The target is a phage tail fiber protein from Nocardiopsaceae, possibly a single domain of it.

Target sequence: MALAADFRNRLLDGGGVGEAVTASLHTSTAEPTAGSDEVTGGSYARQAITWAAASSGSVSVAQEIAFNVPAGTTVRWVGLWDASSTWLGALKTSTDEVFESAGVARVDPATINLTNQP

Starting minibinder: SSYYLDTYLLLYKRVDGDNETAGARDFTLPADTSLSEVQREVQRIVDELEAEFGAQIVIVGVMKMTVRQEKENQ

All structures and binding outcomes described here come from prediction rather than measurement.

Applied to the starting design, T7->L is predicted to favor binding. In the binder's first strand, T7 rests against target L91, whereas leucine lies along target K92, T93 and S94. Elsewhere, binder L5 gains contact with target S94, binder M63 with target W51, and binder K64 with target I112. The larger nonpolar side chain probably covers this stretch of the target better. This candidate becomes the running best.

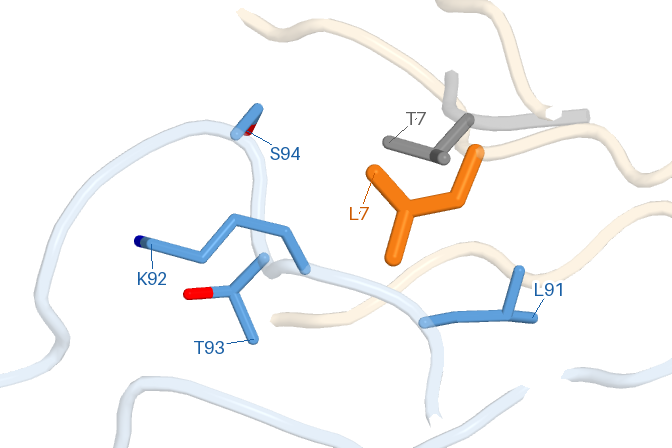
T7->L beside target L91, K92, T93 and S94, with the old side chain in gray, the new one in orange and target residues in blue. Throughout, dashed lines are the polar contacts of just the one model drawn; the text follows the consensus of the predictions, so the two can differ.

The candidate carrying L7->D is predicted to bind more weakly than the running best. Aspartate stays against target T93 and S94 and hydrogen-bonds to the backbone and side chain of S94, but it leaves target K92, and binder K64 loses target I112. The new hydrogen bonds apparently do not repay the lost nonpolar contact and the cost of stripping water from a carboxylate. Binder L7 stays.

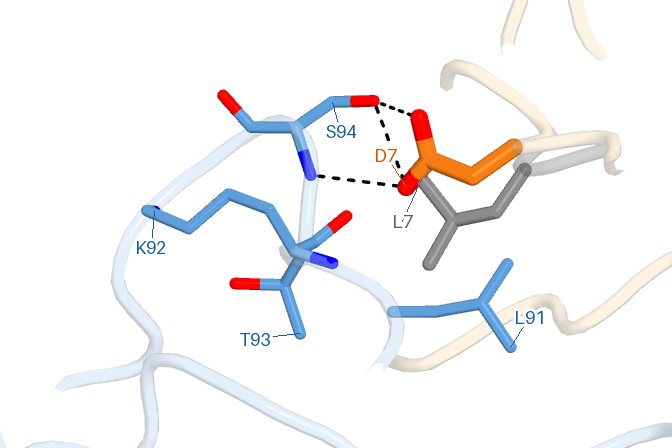
L7->D with target residues L91 through S94.

With L11->R in place, modelled binding is far weaker than for the running best. Binder L11, in the first strand, sits in a hydrophobic patch formed by target F7, L11 and V17. The arginine variant yields no reliable bound structure, so its contacts cannot be described. A likely cause is that a long, charged side chain cannot be buried among these nonpolar groups. The edit is discarded.

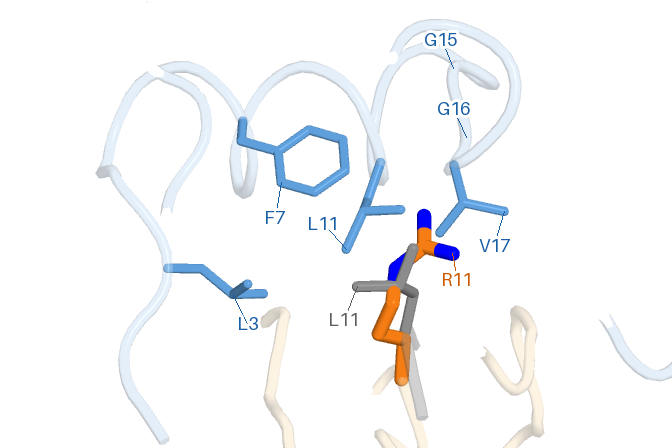
Binder L11->R with target L3, F7, L11, G15, G16 and V17.

Predicted affinity after L7->A stands below that of the running best. Alanine touches target L91, as the original threonine does, and gives up target K92, T93 and S94. Taken with the threonine and aspartate results, this suggests that the position needs reach as well as nonpolar character. Leucine is retained.

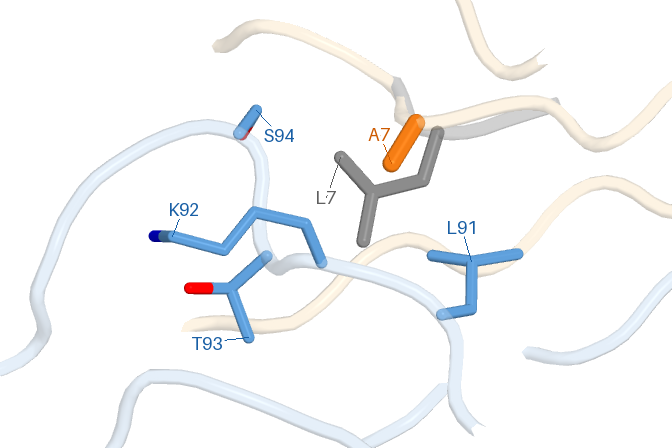
L7->A near target L91, K92, T93 and S94.

Applied to the running best, K64->L is expected to disfavor binding. This third-strand position keeps its backbone hydrogen bond to target A110, but leucine lacks the packing that lysine makes against target A110 and I112. Binder L5 and L7 also lose target S94, and binder L7 loses target T93. Lysine's flexible, unbranched stem may fit this surface better than a branched group, however hydrophobic. Binder K64 stays.

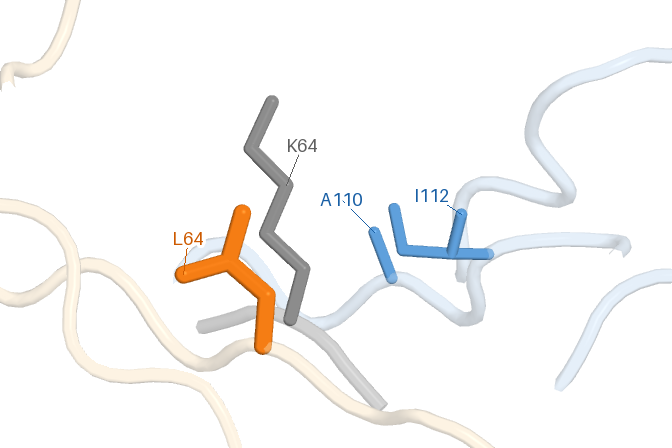
K64->L alongside target A110 and I112.

The E20->Q candidate is computed to bind about as strongly as the running best. Either side chain at this second-strand position only grazes target L12, so removing the charge presumably changes little at the interface. The edit is not carried forward.

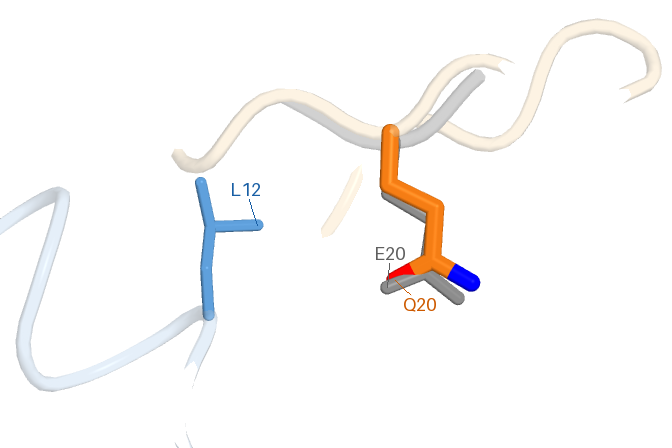
E20->Q next to target L12.

With D26->E in place, predicted binding is about the same as for the running best. Binder D26, in the second strand, touches target M1 and hydrogen-bonds to its backbone. Glutamate preserves these interactions and also reaches target L91, but extra length with the same charge brings no evident benefit. The running best is unchanged.

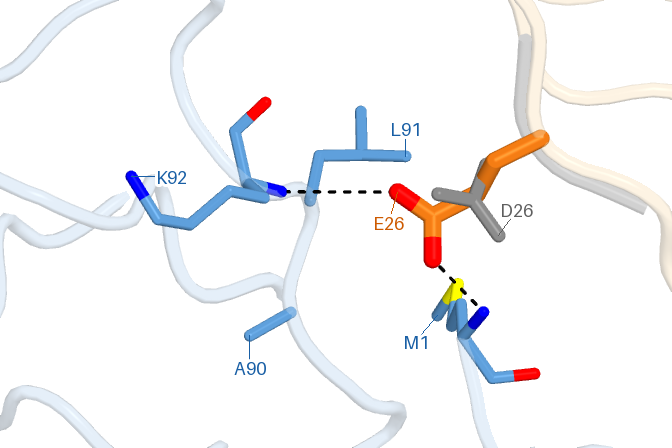
D26->E with target M1, A90, L91 and K92.

Computed affinity after V62->Y stands far below that of the running best. Binder V62, in the third strand, pairs its backbone with target I112 and nestles against target I112 and L114. With tyrosine, the binder cannot be placed on the target with any certainty. The bulky ring plausibly crowds a site where the backbones must approach closely enough to hydrogen-bond. Valine is kept.

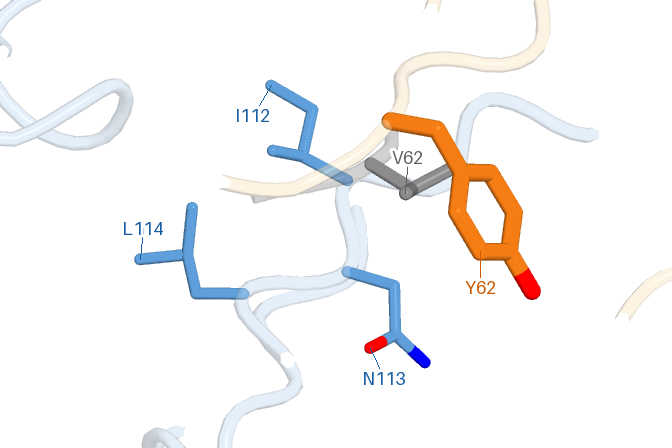
V62->Y beside target I112, N113 and L114.

Applied to the running best, A22->M/R68->D is predicted to disfavor binding strongly. In the second strand, methionine meets target R8, L11 and L12, just as alanine does. In the third, binder R68 forms salt bridges with target E64 and D108 and lies against target R106 despite their like charges. Aspartate keeps the backbone hydrogen bond to R106, but loses the salt bridges and brings negative charge close to target E97 and D108. Binder M63 and M65 gain some contact, while binder L5, L7 and L11 lose some. Charge reversal is the more apparent explanation, although neither edit is tested alone and the added bulk of methionine may contribute. Both are discarded.

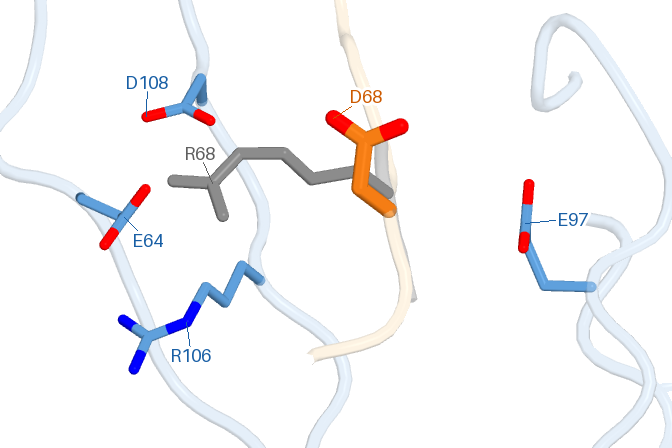
R68->D among target E64, E97, R106 and D108.

The candidate with M63->L is expected to bind more weakly than the running best. Binder M63 extends from the third strand to the hydrophobic target residues V17, W51 and L80, and leucine no longer reaches L80. Nearby, binder M65 trades target L91 for V78, while binder L7 gains target L91 and binder L11 gains target L3. These gains seem not to make up for the reach and flexibility of methionine, which is retained.

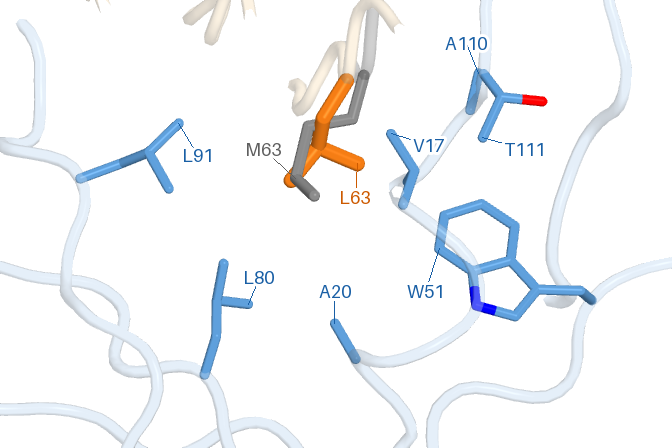
M63->L with surrounding target residues, including V17, W51, L80 and L91.

With D26->Q in place, modelled binding is stronger than for the running best. The side chain leaves target M1 to lie against target L91 and K92, and hydrogen-bonds to the K92 backbone. Binder L7 exchanges target K92 for L91, and binder M65 exchanges target L91 for V78. Because glutamate has similar length and gives no gain, the neutral amide is the likely advantage: it can donate as well as accept hydrogen bonds and costs less to bury. This candidate becomes the running best.

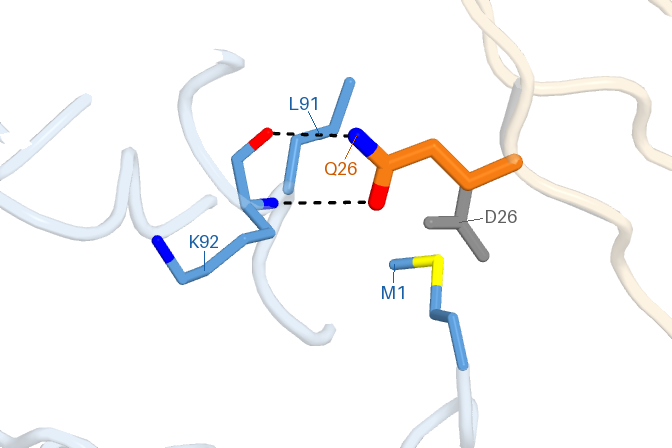
D26->Q near target M1, L91 and K92.

Expected affinity after G23->Y/K64->V stands below that of the running best. At binder position 23, in the second strand, tyrosine only brushes target L3, as glycine does. Valine retains lysine's backbone hydrogen bond to target A110 and its contact with target A110 and I112. Binder L7 loses target L91, but the contacts otherwise leave the decline unexplained, and it cannot be assigned to either edit. Neither is kept.

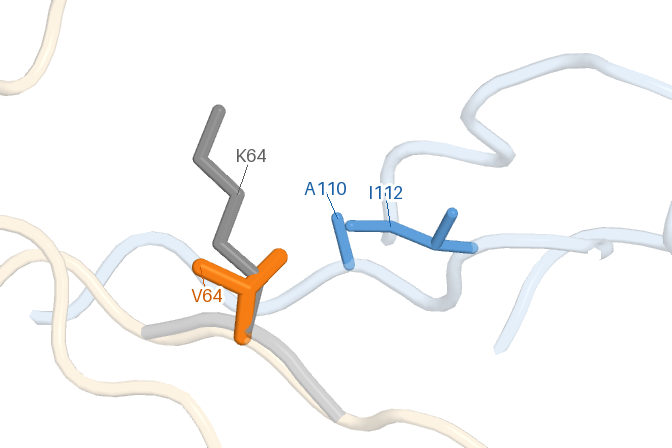
K64->V beside target A110 and I112.

Applied to the running best, L5->P/V42->L is computed to favor binding. Proline, in a binder loop, keeps leucine's contact with target S94. In the binder's helix, V42 rests against target L114, whereas L42 only skims target I112 and L114. Binder Q39 and V62 also lose target L114, and binder M65 loses target V78, so the contacts do not explain the gain. Proline might stiffen the loop, or leucine might improve the binder's internal packing, but their effects are not separated. Both edits enter the running best.

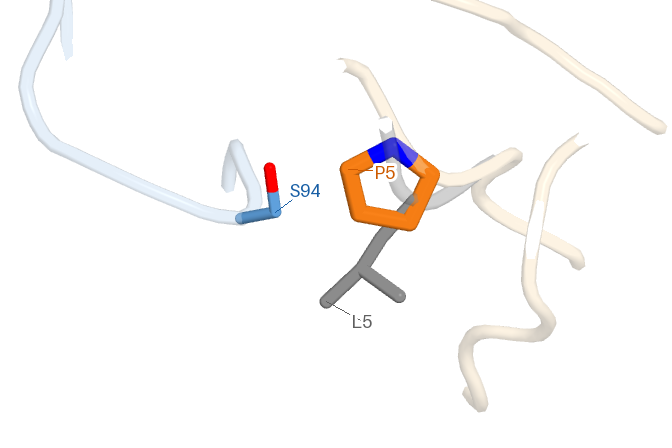
L5->P next to target S94.

The G23->D candidate is predicted to bind about as strongly as the running best. Aspartate, like glycine, makes only glancing contact with target L3, which suggests that the added charge stays peripheral to the interface. The binder keeps G23.

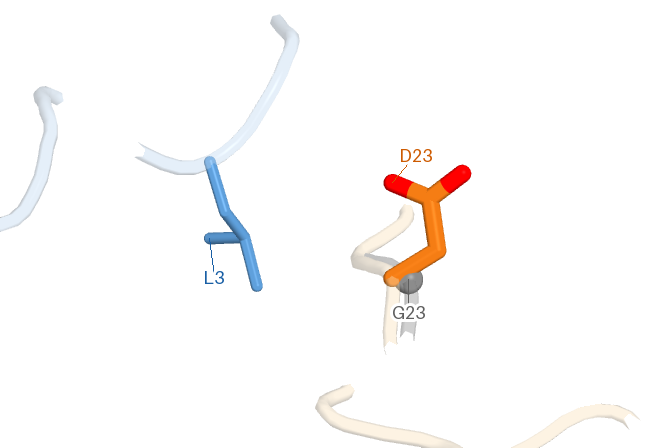
G23->D near target L3.

With S36->E in place, computed binding is about the same as for the running best. Neither residue at this position in the binder's helix makes lasting contact with the target, which probably explains the indifference to size and charge. The edit is not adopted.

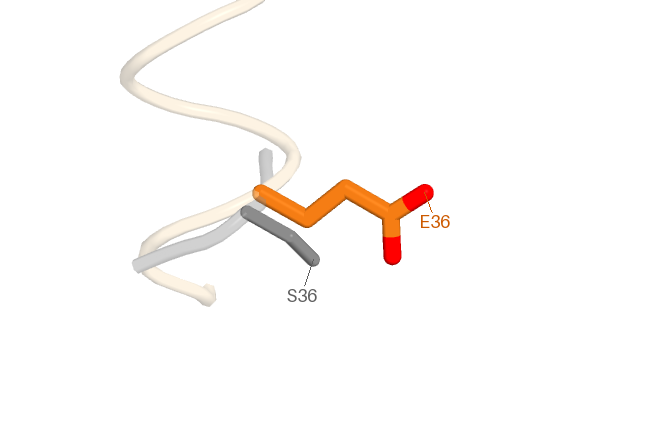
S36->E, with no target residue close enough to be drawn.

Modelled affinity after T21->S stands roughly level with that of the running best. Threonine and serine at this second-strand position both lie at the fringe of target L12, so the lost methyl group appears to matter little. Binder T21 remains.

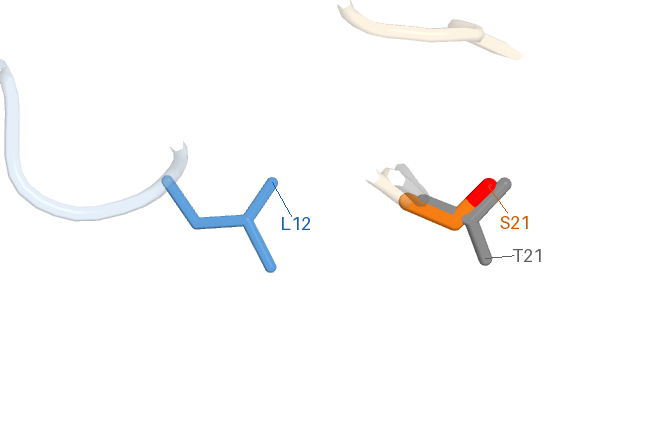
T21->S beside target L12.

Applied to the running best, Q69->K is predicted to be about neutral for binding. At this third-strand position, lysine preserves the hydrogen bond to the backbone of target V98 and the contact with target F99. It loses glutamine's hydrogen bond to target E97 without forming a salt bridge in its place, and binder L11 loses target L3. The shared interactions may be enough for either long polar side chain to serve. Binder Q69 stays.

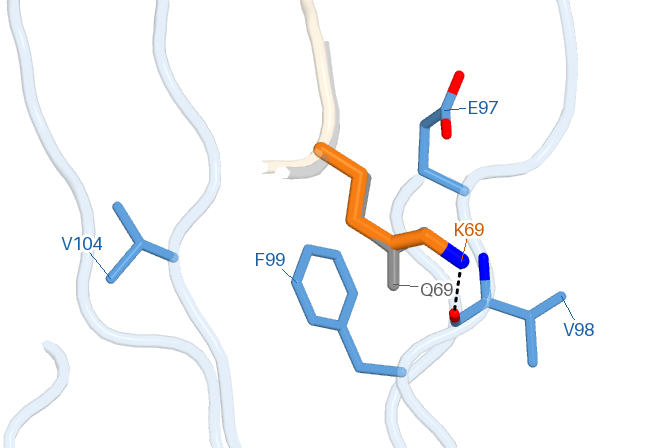
Q69->K with target E97, V98, F99 and V104.

The best design overall carries L5->P/T7->L/D26->Q/V42->L. It is predicted to bind far better than the starting design, and its interface is modelled with confidence.

Final sequence: SSYYPDLYLLLYKRVDGDNETAGARQFTLPADTSLSEVQRELQRIVDELEAEFGAQIVIVGVMKMTVRQEKENQ

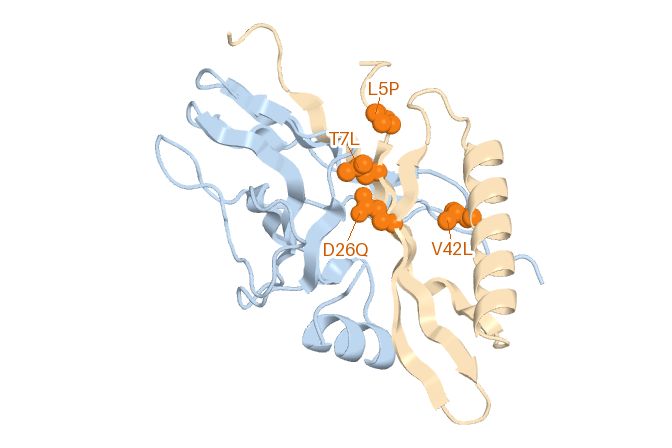
The whole final complex, with the target in pale blue, the binder in pale orange and the side chains that differ from the start as orange spheres.

The predictions favor a binder whose third strand and following loop pair with a target strand, through backbone hydrogen bonds from binder positions 62, 64, 66, 68 and 70 to target I112, A110, D108, R106 and V104. Along this binder strand they favor a compact valine at 62, a methionine at 63 long enough to reach target L80, and lysine over leucine at 64. Arginine at 68 suits the acidic target residues E64 and D108, although its only test is a paired edit, and position 69 accepts glutamine or lysine.

On the binder's other strands, the predictions favor leucine at 11 for the hydrophobic patch around target F7, L11 and V17, leucine at 7 along target L91, T93 and S94, and a neutral glutamine at 26 that reaches the backbone of target K92. Binder P5 and L42 are supported only as a pair, while positions 20, 21, 23 and 36 tolerate the single edits tried. The changes to avoid most, by predicted binding, are arginine at 11, tyrosine at 62 and the combination of methionine at 22 with aspartate at 68. Also disfavored are short or acidic side chains at 7, leucine at 63 or 64, and tyrosine at 23 together with valine at 64.